Student: One glutamate on a target helix has three nanobody side chains gathered around it. The target is a KfrA N-terminal DNA-binding domain-containing protein from Psychrobacter: MLSIEAKSKVKERVVSKAEIRFLEAFERLKSNKPEIVPKGTPVSQNNVAKETGVNPSALRSSRYPELTQKIQKWIEDHKEDVVQKSSRQMMLAQKSKNRDLREQIISLKEQRDKSLSMLVETQSEVIRLTLENQRLKSQIPVVNATRLK

The starting nanobody is: QVQLQESGGGLVQAGGSLRLSCAASGHTSSIKTVGWFRQAPGKEREFVGAIIPGYRLISYADSVKDRFTISRDNAKNTVYLEMNNLKPEDTAVYYCAAKLSLLRPFFGPGSYDYWGQGTQVTVSS

Predicted structure:
Amino acid sequence: MLSIEAKSKVKERVVSKAEIRFLEAFERLKSNKPEIVPKGTPVSQNNVAKETGVNPSALRSSRYPELTQKIQKWIEDHKEDVVQKSSRQMMLAQKSKNRDLREQIISLKEQRDKSLSMLVETQSEVIRLTLENQRLKSQIPVVNATRLK
Amino acid sequence: QVQLQESGGGLVQAGGSLRLSCAASGHTSSIKTVGWFRQAPGKEREFVGAIIPGYRLISYADSVKDRFTISRDNAKNTVYLEMNNLKPEDTAVYYCAAKLSLLRPFFGPGSYDYWGQGTQVTVSS
């Protein structure tokens, strides 16, 4: 079992200028005082890298394991605020989508009813014309209709 | 207010060692970074290295990496710069500086809010 004194004696870690620049970007995003990305940009590993002006893939856990761990810990510690905002935003988006779907259902039902009404009318007319066609055919001499050749 | 006082400078032969101390007093809990800078005659103030106690991080200028070591004694509010294998080009007035915000650049002297008066280090051939 490691003693508390052993943990408290962890030495400072020597880091590159690049890691310090990522750290500075992390601090700016935490304080919502970014210089490169827009204000309000959430804290994330990708956004910290963007805030330094370099390729986001440059800040990866394989190269900066301790810094990326601190970023993830900060995000986890503030997860309640993010989850609450996301839940409210999702609820509002769902209500809007539900309204749109209800309007679509009403419109489709009206189209369906109109199409069914037209189908019934068209079927009635087909029946009428079929009977009239049969009536007119019975008035045509059979010899003319059958002997072409 | 933060006050900084350097000590430990002097004359040393090339290859020798010195340890500089930077004692902080006043509102020391507000200090976020302690940096070491040096200024040779006729030159601009140059970053040497700095420590960020809250993150337990240290960074050095490339020219002194491997030869200089920064450490801290929390009980004494003192930061040390241990200089080994000194060269004549290390001759300069060495300053410690305190930065109260992590939002300002780490490496630029303009980012530092409080400065000591400096201590002379002279490395003879």

Tutor: That is the target's E27, numbering straight along each chain without an antibody scheme. The binder's CDR2 pairs backbones with target loop residues R13 and V15, and both CDR2 and CDR3 meet the helix bearing E27. All structures and binding changes here are computed, with nothing measured in a lab.

Student: Can the candidate with L to P at binder position 103 out-bind the parent sequence?

Tutor: No, it is predicted to fall far short. This CDR3 leucine lies against the target's E27, R28 and S31. With proline, no reliable complex emerges, perhaps because it shortens the reach and constrains the loop.

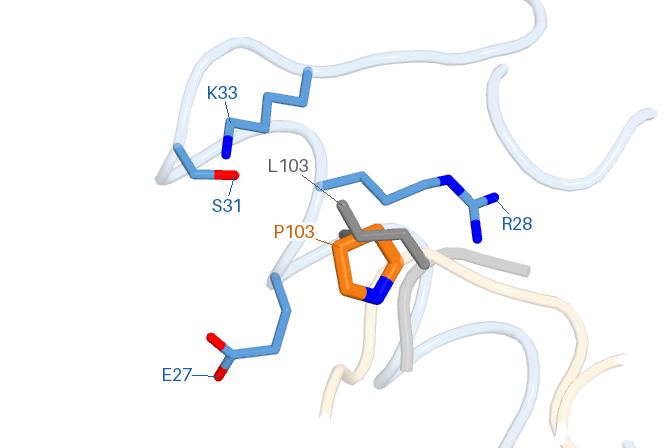
L to P at position 103 near target E27, R28 and S31, with the old side chain gray, the new orange and target residues blue. Only one of the repeated predictions is pictured each time, with dashes for its possible hydrogen bonds; a bond that most other predictions lack is treated as absent in the text.

Student: With R to Y at position 56, S to P at 59 and L to F at 102, does it hold on as well?

Tutor: No, far less well in the prediction, with no dependable pose. Proline cannot make serine's side-chain hydrogen bond to the target's V15 backbone, but any of these substitutions could be responsible.

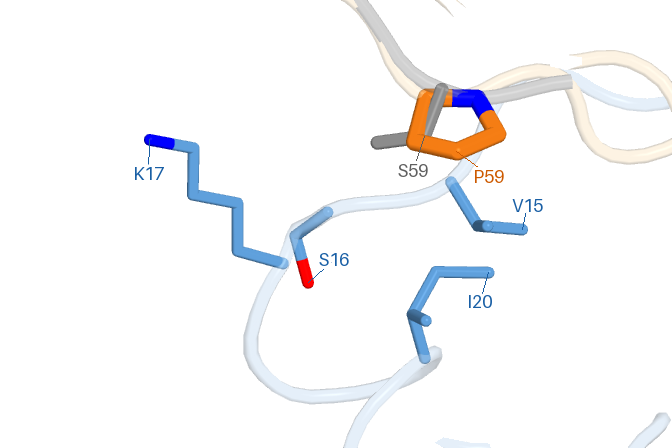
S to P at position 59, overlaid on the parent pose near target V15 and I20.

Student: Is binding better after S to I at position 59, or not?

Tutor: Predicted to be better, yes. This CDR2 position gives up that hydrogen bond but now nestles against the target's V15, S16, K17 and I20. A larger nonpolar side chain seems to suit that patch. The candidate becomes the parent sequence.

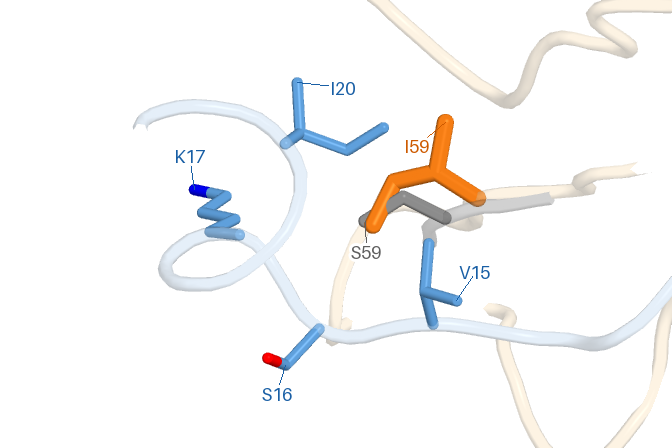
S to I at position 59, beside target V15, S16, K17 and I20.

Student: Would Y to Q at position 55, R to K at 56 and I to P at 58 improve it?

Tutor: Probably not; it looks far worse, and its placement is uncertain. The binder's Y55 rests on target L23, F26, E27 and K70, while its I58 pairs backbones with R13 and V15. Losing the ring or, with proline, the backbone NH could each hurt.

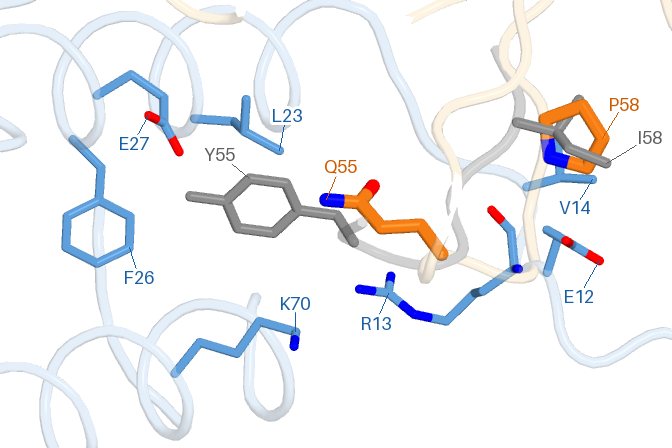
Y to Q at position 55 and I to P at 58, overlaid on the parent pose near target R13, L23 and E27.

Student: Do Y to F at position 55, R to N at 56 and L to F at 102 strengthen or weaken the complex?

Tutor: They are predicted to weaken it greatly, leaving no trustworthy pose. Phenylalanine lacks the hydroxyl for tyrosine's hydrogen bonds to target E27 and K30, though this candidate cannot apportion blame.

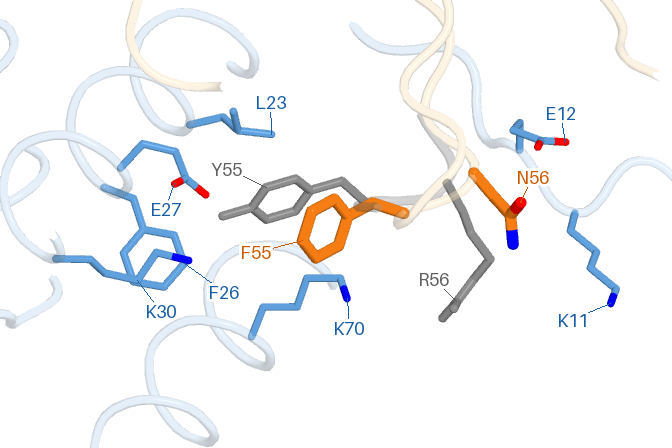
Y to F at position 55 and R to N at 56, overlaid on the parent pose near target E12, E27 and K30.

Student: Can I to T at position 59 out-bind the parent sequence?

Tutor: No, the prediction is a tie. Threonine restores the hydrogen bond to the target's V15 backbone and still touches I20, perhaps offsetting the lost packing on S16 and K17. Isoleucine stays.

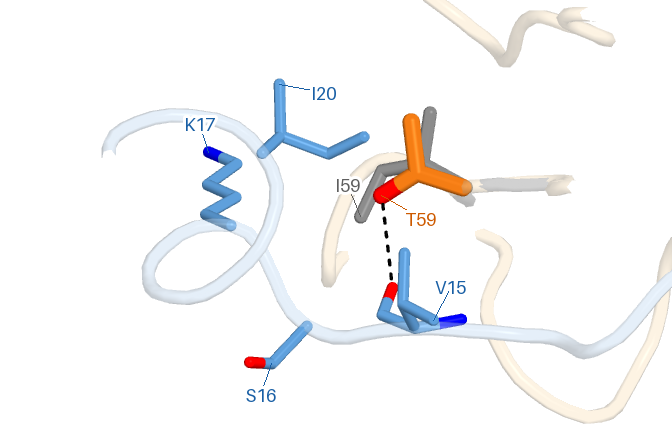
I to T at position 59, beside target V15 and I20.

Student: With L to F at position 57, I to S at 58 and L to E at 102, does it hold on as well?

Tutor: Yes, about as well, computationally. Phenylalanine leaves target R13, keeps V15 and reaches E19, L23 and L67. Serine keeps the backbone pairing but loses packing on target E12 and V14, and glutamate brings a like charge near E27. Gains and losses may cancel, and none is kept.

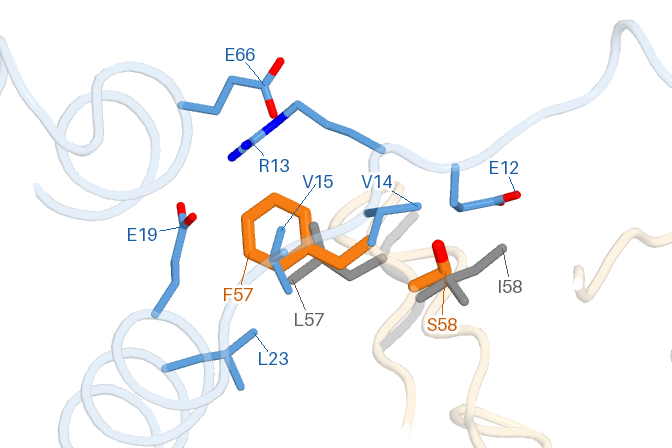
L to F at position 57 and I to S at 58, near target V14, V15, E19 and L23.

Student: Is binding better after G to S at position 54, Y to S at 55 and R to Q at 56?

Tutor: No, it is predicted to be far worse, with no credible pose. The glycine only grazes target K70. Losing tyrosine's broad contact with the helices is a plausible cause, but it isn't isolated.

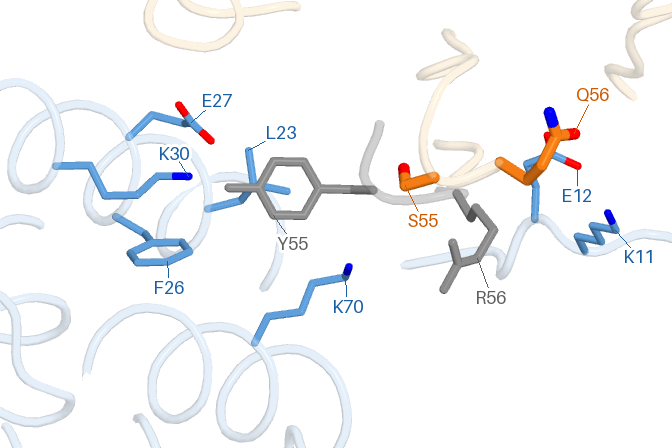
Y to S at position 55 and R to Q at 56, overlaid on the parent pose near target E12, L23 and E27.

Student: Would L to Y at position 57 make the binder better?

Tutor: Probably, yes. Leucine touches target R13 and V15; tyrosine spans V15, E19 and L23 and hydrogen-bonds to E19, apparently suiting a nonpolar patch with an acidic edge. The binder's Y55 gains contact with target L67 but loses its bond to K30. This is the new parent sequence.

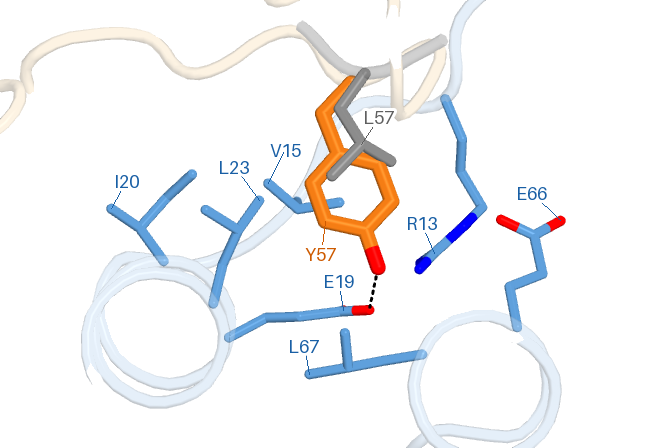
L to Y at position 57, near target V15, E19 and L23.

Student: Does Y to E at position 57 strengthen or weaken the complex?

Tutor: It weakens the modelled complex greatly. Glutamate forms salt bridges with target R13 and K70, but abandons L23 and puts negative charge beside E19. The binder's Y55 and I58 lose packing too. Salt bridges seemingly cannot replace the ring.

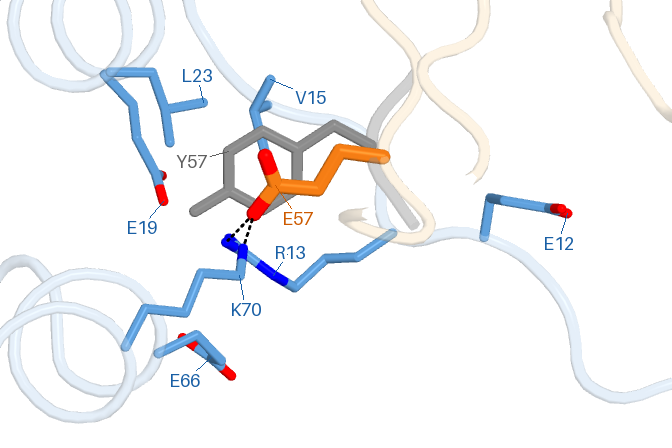
Y to E at position 57, near target R13, E19 and K70.

Student: Can R to G at position 56 out-bind the parent sequence?

Tutor: No, they are predicted to tie. Packing on target V10 and E12 goes, but the backbone bond to R13 survives, suggesting the main chain matters most here. Arginine stays.

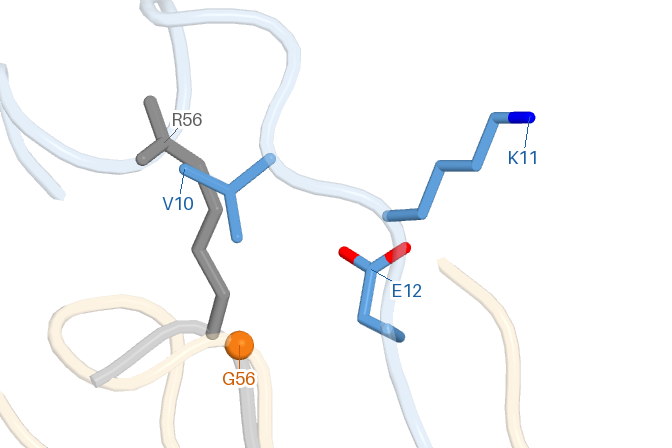
R to G at position 56, near target V10 and E12.

Student: With L to G at position 102, does it hold on as well?

Tutor: No, the predicted hold is far weaker. Leucine leans on target E27, which glycine scarcely reaches, and the binder's L103 slips off R28. Since the candidate with glutamate here tied, having a side chain to support CDR3 may matter more than its being nonpolar.

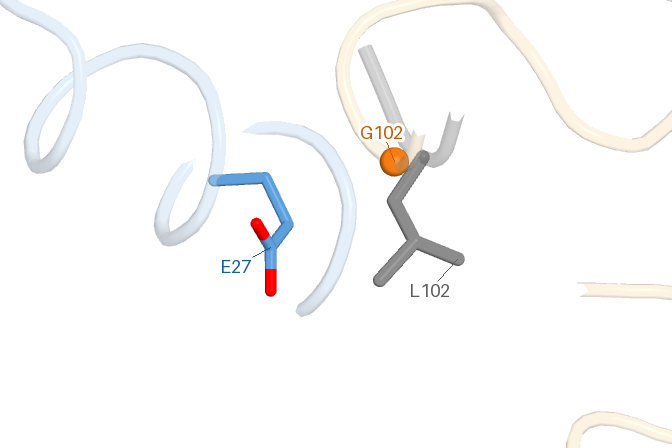
L to G at position 102, beside target E27.

Student: Is binding better after P to L at position 53, G to S at 54 and L to Y at 103?

Tutor: Better, yes, as predicted binding goes. Tyrosine keeps target E27 and R28, trades S31 for K33 and hydrogen-bonds to that lysine. Neither other new residue steadily touches the target, but they could reshape CDR2, so tyrosine cannot take sole credit. All three enter the parent sequence.

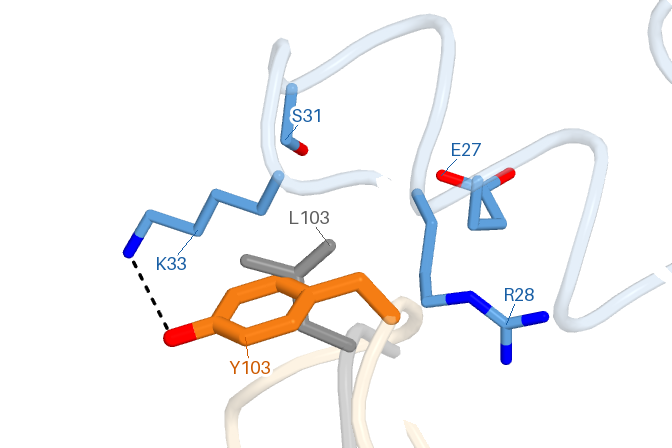
L to Y at position 103, near target E27, R28 and K33.

Student: Would R to G at position 56, F to Y at 107 and G to E at 108 improve it?

Tutor: Probably not; it looks worse. Position 107 loses its packing on target K17 and I20, and 108 makes no lasting contact. The pose shifts, taking the binder's Y55 off F26 and E27. Glycine at 56 was neutral earlier, so suspicion falls on the CDR3 pair.

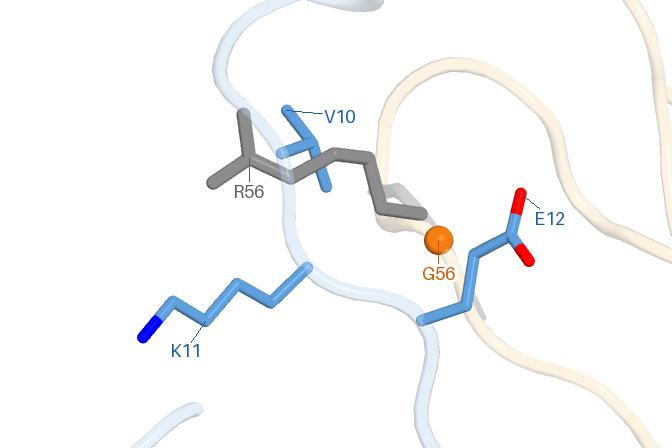
R to G at position 56, near target K11 and E12.

Student: Do Y to F at position 55, Y to F at 103 and F to I at 107 strengthen or weaken the complex?

Tutor: They weaken it greatly in the prediction, and no pose is convincing. The hydroxyls that bond to target E27 and K33 vanish along with the ring on I20, so their effects cannot be separated.

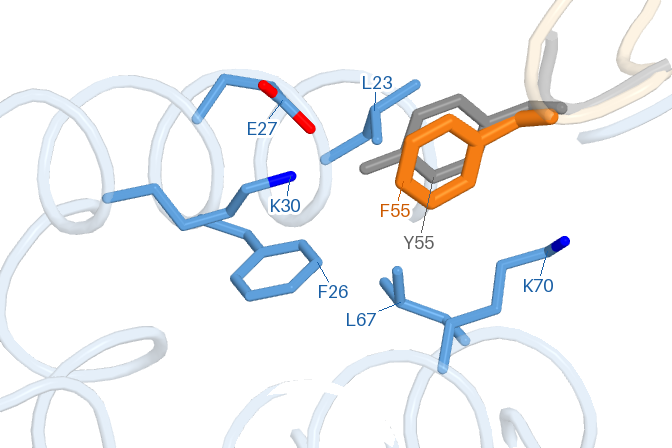
Y to F at position 55, near target L23, F26 and E27.

Student: Can Y to F at position 55 alone out-bind the parent sequence?

Tutor: No, it is predicted to fall short. The ring keeps its packing and adds target L67, but the hydrogen bond to E27 goes, as does a salt bridge from binder D62 to target K17. The hydroxyl appears to matter.

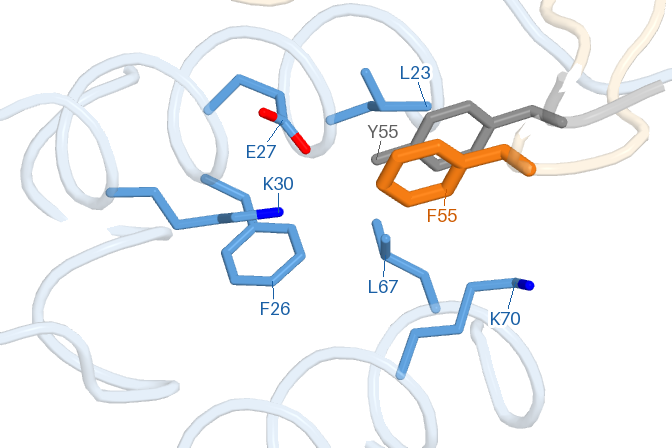
Y to F at position 55, near target E27, L67 and K70.

Student: With Y to R at position 55, does it hold on as well?

Tutor: No, the predicted hold is far poorer, without a reliable pose. Arginine could in principle pair with target E27, but probably fits badly among L23, F26 and the positively charged K70.

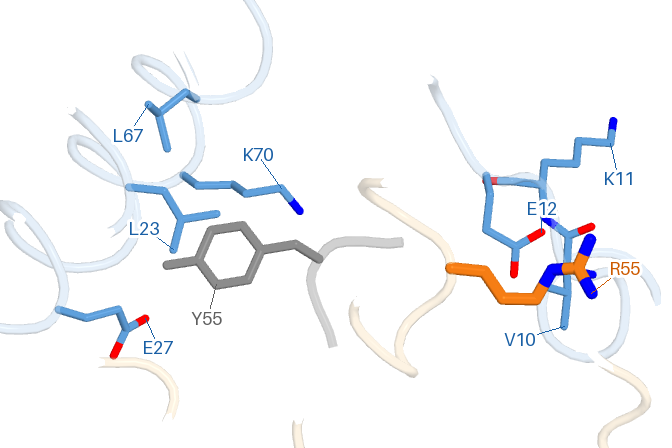
Y to R at position 55, overlaid on the parent pose near target L23, E27 and K70.

Student: Which design comes out best?

Tutor: The one carrying L53, S54, Y57, I59 and Y103, with a confidently modelled interface and far better predicted binding than the start: QVQLQESGGGLVQAGGSLRLSCAASGHTSSIKTVGWFRQAPGKEREFVGAIILSYRYIIYADSVKDRFTISRDNAKNTVYLEMNNLKPEDTAVYYCAAKLSLYRPFFGPGSYDYWGQGTQVTVSS

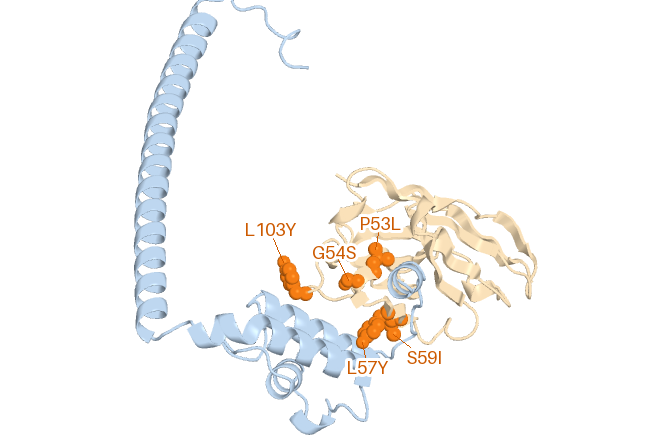
The final complex, with the target pale blue, the binder pale orange and side chains that differ from the start as orange spheres.

Student: So what does this target want from a binder?

Tutor: The predictions favor a CDR2 that pairs backbones with target R13 and V15 and presents tyrosines at 55 and 57, their rings on L23 and their hydroxyls bonding to E27 and E19. Position 59 suits isoleucine or threonine against target I20, while 56 can spare its side chain.

In CDR3, they favor a side chain at 102 against target E27 and, less certainly, tyrosine at 103 reaching K33 and phenylalanine at 107 on I20. The binder's F106 also covers I20, L23 and E24, though it is never varied. The predictions disfavor replacing Y55, glutamate at 57, glycine at 102 and proline at 103, and candidates with proline at 58 or 59 also fare poorly.